The nanobody in this series covers a small patch of pyridoxamine 5'-phosphate oxidase: the exposed face of a helix near the N-terminus and the start of the following loop. The patch is mostly charged and polar, with a hydrophobic isoleucine near the end of the helix.

Target sequence: MIEINNLNNSKPYDLFQKYYDKACINKQSNVDAILVSSFNNLDNEVNSRFVNLKYIINNEWIFFSNYQSQKSKDFDTHNQIAANLYWNSIHLQIRIKANIFKTKKDFSDIHFKKRSHKKNILALSSMQSKTIDNYNSVVDNYNKALKLKENNLSRPEYWGGYSFIPYYFEFWSGNEYRLNKREVFENKDGLWNNYILQP

Starting nanobody: QVQLQESGGGLVQAGGSLRLSCAASGYTSGISLMGWYRQAPGKEREFVAAIARSGYARYADSVKGRFTISRDNAKNTVYLQMNSLKPEDTAVYYCAAGLRSDIDNMDYWGQGTQVTVSS

Backbone model:
């Protein structure tokens, strides 16, 4: 579930809240799974992965990651991203363009303390995106860390939050007749423009 | 802790109307979902209608078109307008509130109010 605090009161956020409630009531699986696509400007390459969206605070959308991962290398070269939510239970896609940056350190520290001990052990015992000989070694590293690090854990500097601020929303609604509704909100100079795209 | 107070139940003839109200008190800022459930004698409690803080509403198929749920967020009050009532609508109606938008896992329940529809 996404923790939504002090949600922005503009039209695209009003619409987002209504769709989010609809998705939750209709038991959308993995409602907080968001696809994030990033561009590496040094490699001239696009990368995509799902992340778990944890917070929306006003207009900042927040997830947590290893800062040494491939996605983080991409963000360091190019801070513009695309993101997508797919809520099949209500026939909806939400297509997003945003700018991304690291969250404040204090916010990441607070969130790390709220996380389960097992999740934090995984974050401390894994070199995300680096190669390893086999999957059994992943499990062994986790189990070793679990036994050795029973105490209160501090957030490592290489793990923390990312905030992205949407400037483009497209609410893509499917229907039986393939007359899909494509309602766009695009922020230009602080103002949201609204228009409809053809299917 | 949240307390729910129902009102508006009673006896009505078939084809008639009733309006139920439910006011929430206590620590209400975390309430996301409010709704109505009913239990007829000898039956399991069943979902009737729910409304999220955003205004999104869902209805059981058996009441669609006849019942309307509404919500006053400032008063933390939910209403159920019941029109074209049928004898099979006879039940104890329970108000419920949830911290999540999940109609299967409501967190707080009222004591219930009797609705009786005579033929």
């Amino acid at each position: 579930m996404i923790e939504i605090n002090n949600l922005n009161n503009s039209k695209p956020y009003d619409l987002f809240q209504k769709y989010y409630d609809k998705a939750c009531i209709n038991k959308q699986s993995n409602v907080d799974a968001i696809l994030v696509s990033s561009f590496n400007n040094l490699d001239n390459e696009v990368n995509s992965r799902f992340v778990n969206l944890k917070y929306i605070i006003n207009n900042e959308w927040i997830f947590f990651s290893n800062y040494q991962s491939q996605k983080s290398k991409d963000f360091d070269t190019h801070n513009q991203i695309a993101a997508n939510l797919y809520w099949n239970s209500i026939h909806l896609q939400i297509r997003i363009k945003a700018n991304i940056f690291k969250t404040k350190k204090d916010f990441s520290d607070i969130h790390f303390k709220k996380r389960s001990h097992k999740k934090n052990i995984l974050a401390l015992s894994s070199m995300q995106s680096k190669t390893i000989d086999n999957y059994n070694s992943v499990v062994d590293n986790y189990n070793k860390a679990l036994k050795l690090k029973e105490n209160n854990l501090s957030r490592p500097e290489y793990w923390g939050g990312y905030s992205f601020i949407p400037y483009y929303f497209e609410f893509w609604s499917g229907n039986e007749y393939r007359l899909n509704k494509r309602e766009v909100f695009e922020n230009k100079d602080g103002l949201w423009n609204n228009y409809i795209l053809q299917p | 802790q949240v307390q729910l107070q129902e009102s508006g139940g009673g006896l009505v003839q078939a084809g008639g109307s009733l309006r139920l109200s439910c006011a929430a008190s206590g620590y209400t800022s975390g309430i996301s979902l409010m709704g109505w459930y009913r239990q007829a004698p000898g039956k399991e409690r069943e979902f009737v209608a729910a409304i999220a803080r955003s205004g999104y509403a869902r209805y059981a198929d058996s009441v669609k078109g006849r019942f309307t749920i509404s919500r006053d967020n400032a008063k933390n009050t939910v209403y159920l307008q019941m029109n074209s009532l049928k004898p099979e609508d006879t039940a104890v109606y329970y108000c419920a509130a949830g911290l999540r938008s999940d109609i299967d896992n409501m967190d707080y329940w009222g004591q219930g109010t009797q609705v009786t529809v005579s033929s």

Residues are numbered sequentially along each chain, not by an antibody scheme. All structures here are models, and the effects on binding are computed estimates that have not been tested experimentally.

In the starting design, the nanobody's CDR2 lies along the helix. Its Ala52 and Ser54 meet target Asp21, while its Tyr56 and Arg58 reach target Ile25 and Asn26. Leu33 of CDR1 and Ser101 of CDR3 also rest against Ile25, and Asp104 of CDR3 forms a salt bridge with target Lys27. Every swap is made in the nanobody, and each design is compared with its parent, the best design up to that point.

## Design 1: positions 100 and 104

Swapping arginine 100 to lysine and aspartate 104 to asparagine, both in CDR3, is predicted to destabilize the complex. In the parent, Arg100 only grazes target Met1, whereas Asp104 pairs with target Lys27. Asparagine has a similar shape but no charge, so losing the salt bridge is a plausible cause. However, the variant has no reliable modeled pose, and the two swaps cannot be judged separately. Neither is kept.

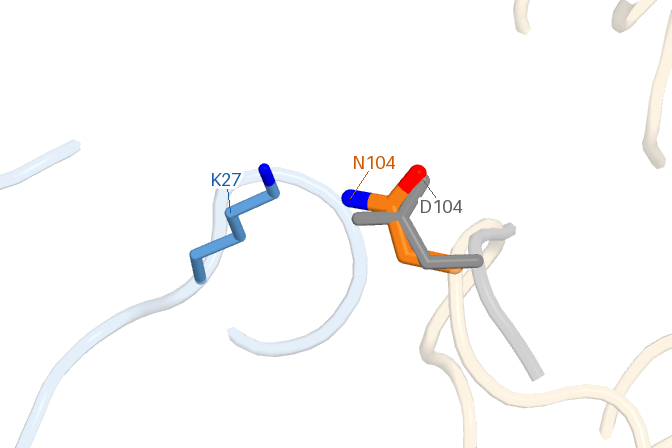
Aspartate 104 to asparagine beside target Lys27, with the old side chain in gray, the new one in orange and the target in blue. In every panel, a dashed line is a polar contact in that particular model; some don't hold up in repeat predictions, and the text doesn't count them.

## Design 2: position 52

With alanine 52 changed to methionine in CDR2, the design ranks worse. The alanine's methyl group sits against target Asp21, and the methionine variant cannot be placed on the target with confidence. There is probably too little room beside the helix for a long side chain, so alanine stays.

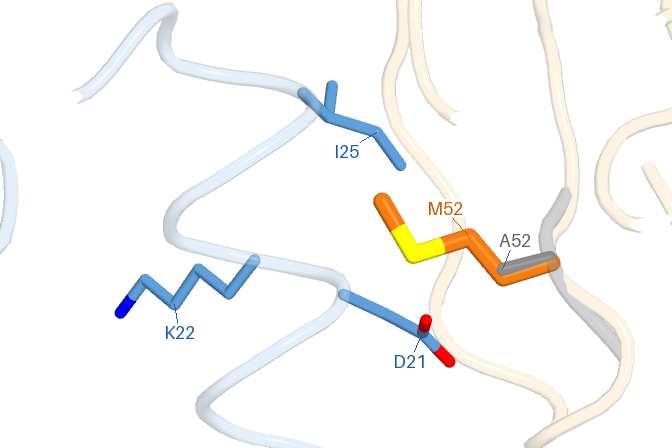
Alanine 52 to methionine, laid onto the parent's pose, with target Asp21, Lys22 and Ile25.

## Design 3: position 101

The swap of serine 101 to leucine in CDR3 is computed to be favorable. Serine touches target Ile25 and shares a backbone-to-backbone hydrogen bond with it. Leucine no longer shows that bond but spreads across target Asp21, Cys24 and Ile25. Its branched, nonpolar side chain likely buries more of the helix face than a small polar serine can. This design becomes the parent.

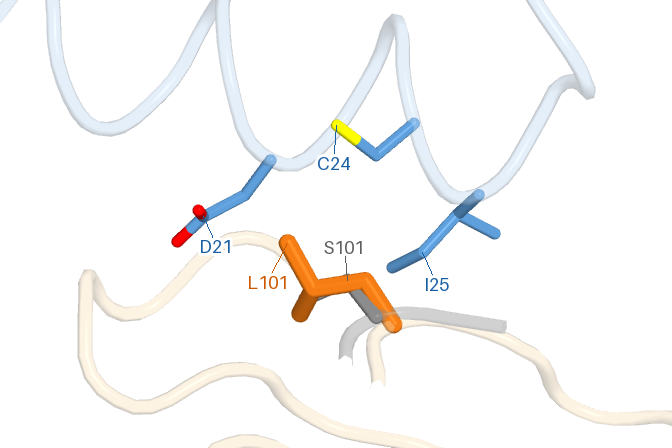
Serine 101 to leucine, with target Asp21, Cys24 and Ile25.

## Design 4: position 101

Changing leucine 101 to phenylalanine has a strongly negative predicted effect. Leucine's fit against target Asp21, Cys24 and Ile25 gives way to a complex with no dependable pose. Both residues are hydrophobic, so that property alone seems insufficient: a larger, rigid ring may not follow the surface as leucine does. The parent is retained.

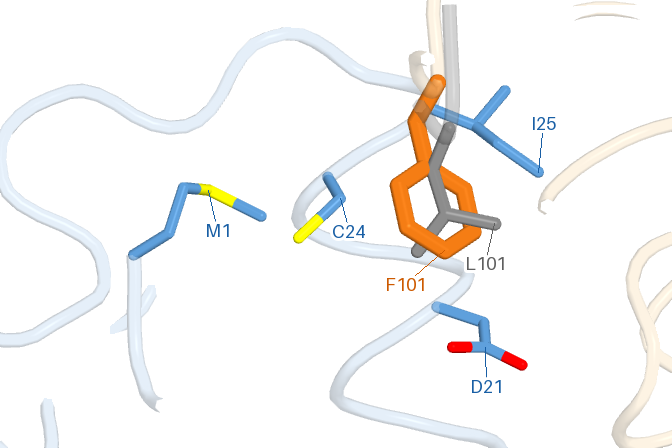
Leucine 101 to phenylalanine, with target Met1, Asp21, Cys24 and Ile25.

## Design 5: position 56

Tyrosine 56 to glutamate, in CDR2, is computed to be unfavorable. The parent's tyrosine lies across target Asp21, Lys22 and Ile25, while the glutamate variant's placement is uncertain. Glutamate could in principle pair with the lysine, but it gives up a broad aromatic surface and may bring negative charge close to Asp21. Tyrosine remains.

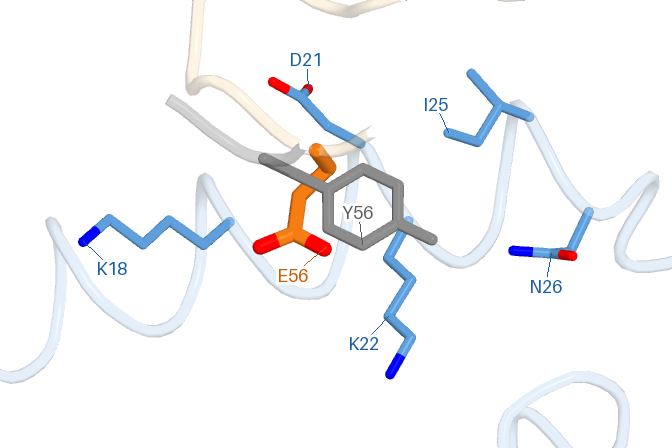
Tyrosine 56 to glutamate, with target Lys18, Asp21, Lys22, Ile25 and Asn26.

## Design 6: position 101

Taking leucine 101 to glycine makes the design rank far worse. Glycine has no side chain to cover target Asp21, Cys24 and Ile25, and no convincing pose emerges. It may also make CDR3 more flexible and thus costlier to order on binding. Together with serine and phenylalanine, this suggests that the site suits a medium-sized aliphatic group, and leucine is kept.

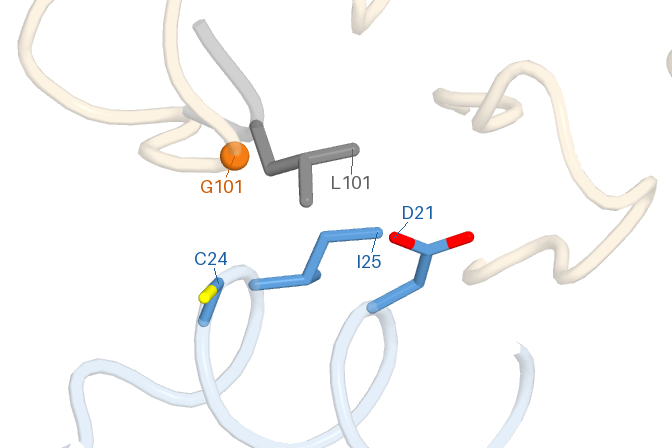
Leucine 101 to glycine, with target Asp21, Cys24 and Ile25.

## Design 7: position 56

Swapping tyrosine 56 to aspartate is predicted to destabilize the complex greatly. The ring that covers target Asp21, Lys22 and Ile25 is gone, and the new contacts cannot be assigned. As with glutamate, lost packing and charge repulsion are likely causes, and the shorter aspartate has even less nonpolar surface to offer. The swap is dropped.

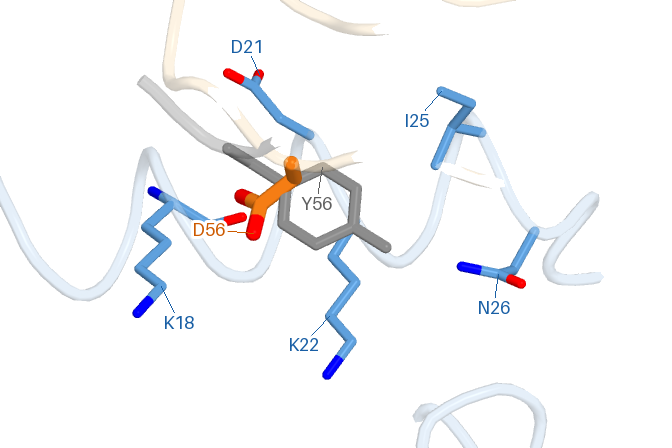
Tyrosine 56 to aspartate, with target Lys18, Asp21, Lys22, Ile25 and Asn26.

## Design 8: position 33

For leucine 33 to lysine, in CDR1, the predicted effect is large and negative. In this parent Leu33 only brushes target Ile25, and the variant lacks a trustworthy pose, so the contacts alone do not explain so large a loss. A charge may be poorly tolerated beside the isoleucine, or the leucine may help support the neighboring loops. The parent stands.

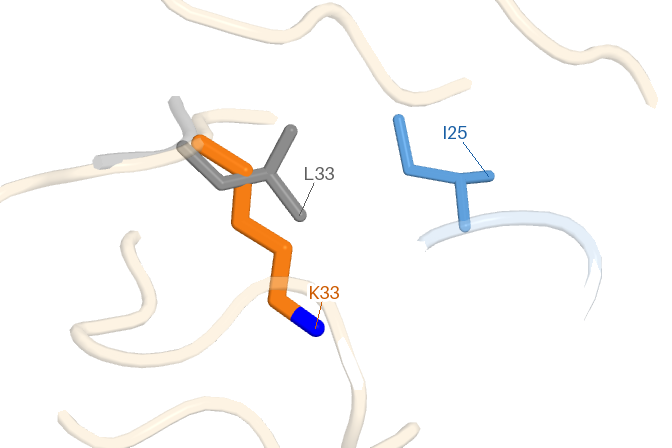
Leucine 33 to lysine, with target Ile25.

## Design 9: position 54

A design carrying serine 54 to tryptophan in CDR2 ranks far worse. Serine nestles against target Gln17 and Lys18 and hydrogen-bonds to target Asp21. With tryptophan, the binding arrangement is unresolved. The swap removes a hydroxyl suited to the aspartate and probably forces a bulky ring into a tight space. Serine is retained.

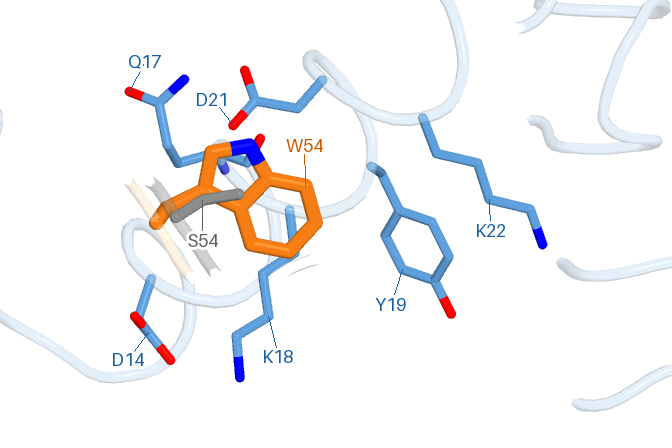
Serine 54 to tryptophan, laid onto the parent's pose, with target residues including Gln17, Lys18 and Asp21.

## Design 10: positions 56 and 101

Combining tyrosine 56 to tryptophan with leucine 101 to serine is computed to be highly unfavorable. Both parent residues lean on target Asp21 and Ile25, and the variant yields no credible pose. Serine undoes the favorable swap of design 3, which probably contributes. Tryptophan is not tested alone, so its share is unknown. Neither swap goes forward.

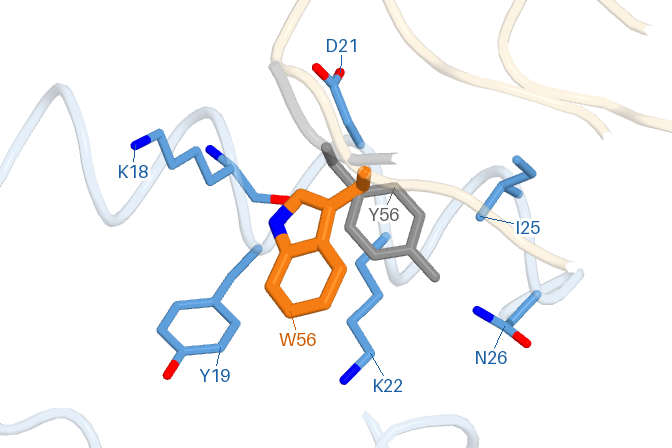
Tyrosine 56 to tryptophan, with target residues including Asp21, Lys22, Ile25 and Asn26.

## Design 11: position 58

Arginine 58 to lysine, in CDR2, is predicted to stabilize the complex. Although Arg58 forms hydrogen bonds in the starting design, in the current parent it only skims target Ile25 and Asn26. Lysine settles against Ile25 and hydrogen-bonds to Asn26, and the nanobody's Leu33 regains its packing against Ile25. Since the charge is unchanged, the gain likely comes from fit, with a compact amine suiting the helix end better than a broad guanidinium group. This is the new parent.

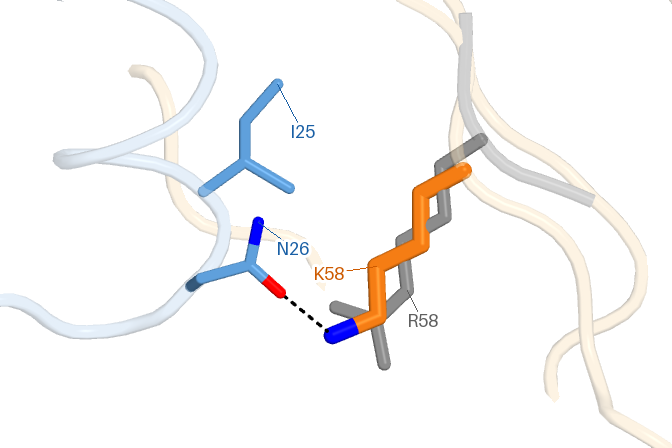
Arginine 58 to lysine, with target Ile25 and Asn26.

## Design 12: positions 57 and 102

Alanine 57 to threonine in CDR2 and aspartate 102 to serine in CDR3 together have a positive predicted effect. Neither residue at position 57 makes lasting contact with the target. Asp102 forms a salt bridge with target Lys27, which serine gives up without a replacement, yet the nanobody's Leu101 now also reaches target Tyr20. Releasing the bridge may let CDR3 sit better on the helix, though this pair alone cannot show which swap matters. Both are carried into the new parent.

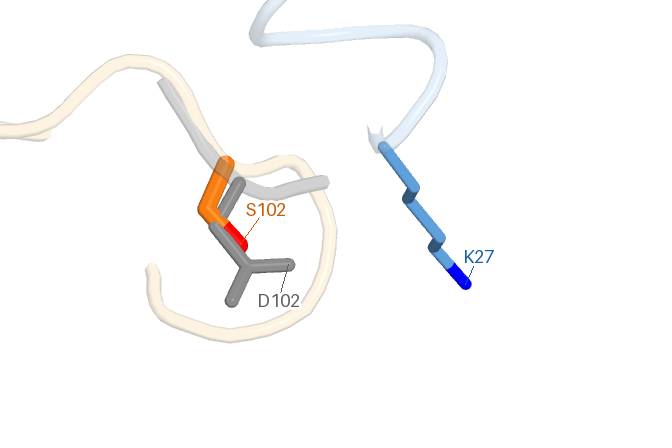
Aspartate 102 to serine, with target Lys27.

## Design 13: positions 55 and 103

With glycine 55 to histidine in CDR2 and isoleucine 103 to leucine in CDR3, the design ranks worse. Position 55 has only glancing contact with target Lys18 either way, and Leu103 sits more firmly against target Ile25 than Ile103 does. These contacts do not explain the loss. Either swap might strain its loop, and both are set aside.

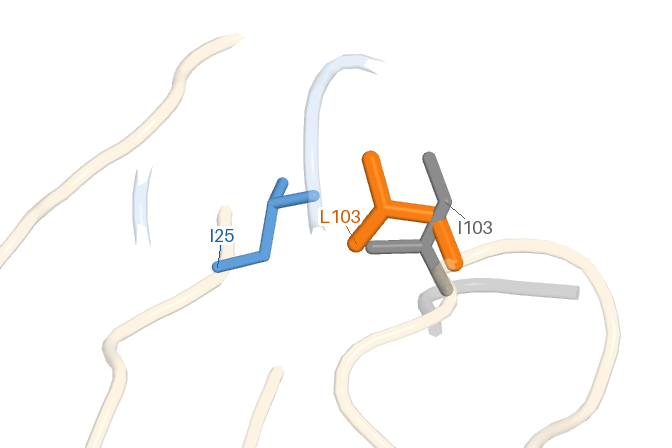
Isoleucine 103 to leucine, with target Ile25.

## Design 14: position 102

Returning serine 102 to aspartate is computed to be unfavorable. The salt bridge with target Lys27 comes back, and the nanobody's Leu101 loses its contact with target Tyr20. Because Thr57 stays in the nanobody, this comparison isolates position 102 and supports a benefit from serine. An exposed salt bridge often contributes little, since water already solvates both charges, and here it appears to cost more useful packing. Serine stays.

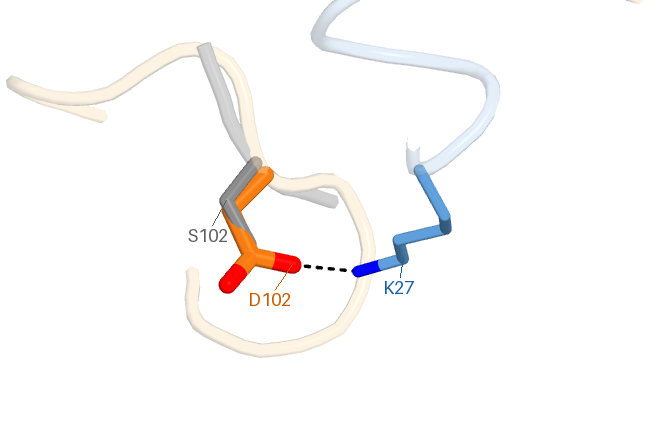
Serine 102 to aspartate, with target Lys27.

## Design 15: positions 52 and 53

Two CDR2 swaps, alanine 52 to valine and arginine 53 to lysine, are predicted to destabilize the complex severely. In the parent, Ala52 rests on target Asp21 and Arg53 scarcely reaches it. The variant cannot be positioned reliably. Crowding by the branched valine would agree with the methionine result, but a contribution from lysine cannot be excluded. The parent is unchanged.

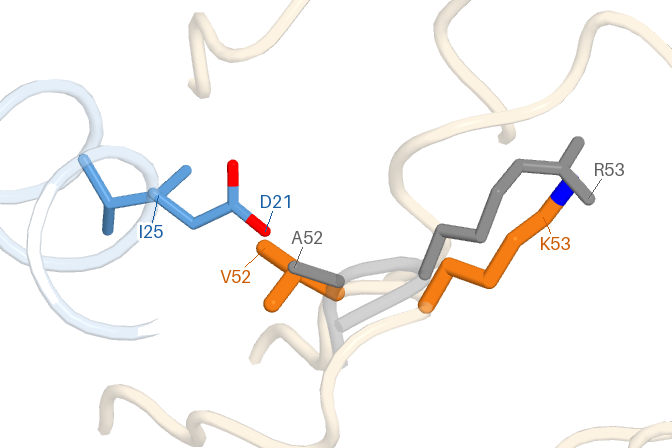
Alanine 52 to valine and arginine 53 to lysine, with target Asp21 and Ile25.

## Design 16: position 58

After a swap of lysine 58 to leucine, the design ranks far worse. Leucine's side chain cannot hydrogen-bond to target Asn26 and makes only faint contact with target Ile25. The nanobody also loses the hydrogen bond that Tyr56 makes to Asn26 in this parent, along with Leu101's contact with target Tyr20. Lysine's reach and slim polar tip seem to help seat the wider interface, so it is kept.

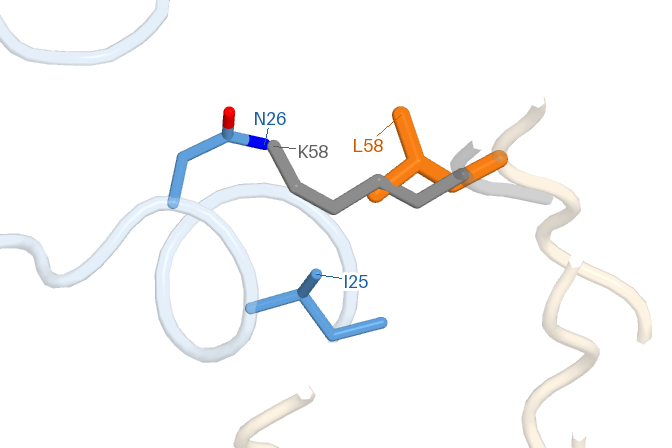
Lysine 58 to leucine, with target Ile25 and Asn26.

## The resulting nanobody

The best of the series is design 12: QVQLQESGGGLVQAGGSLRLSCAASGYTSGISLMGWYRQAPGKEREFVAAIARSGYTKYADSVKGRFTISRDNAKNTVYLQMNSLKPEDTAVYYCAAGLRLSIDNMDYWGQGTQVTVSS

It carries alanine 57 to threonine, arginine 58 to lysine, serine 101 to leucine and aspartate 102 to serine. It ranks far better than the starting design, and its interface is predicted with moderate confidence.

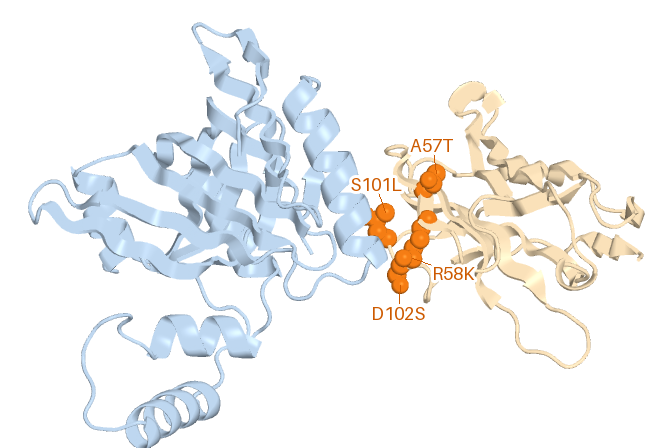
The whole final complex, with the target in pale blue, the nanobody in pale orange and the side chains that differ from the start as orange spheres.

## What this target wants from a binder

The predictions favor well-fitted nonpolar packing around target Ile25, flanked by polar contacts. On the nanobody, this means leucine at 101 to span target Tyr20, Asp21, Cys24 and Ile25, tyrosine at 56 to lie along the helix, and leucine at 33 beside Ile25. Lysine is favored over arginine or leucine at 58, where it joins Tyr56 in hydrogen-bonding to target Asn26. Near target Asp21, the preference is for small nanobody residues, Ala52 and the hydrogen-bonding Ser54. The nanobody's Asp104 supplies the salt bridge to target Lys27, while neutral serine ranks above another aspartate at 102.

The predictions argue against bulk at nanobody positions 52 and 54, acidic residues at 56, lysine at 33, and either a very small residue or phenylalanine at 101. They also favor judging the interface as a whole, because a contact gained at one position can displace a more useful one nearby.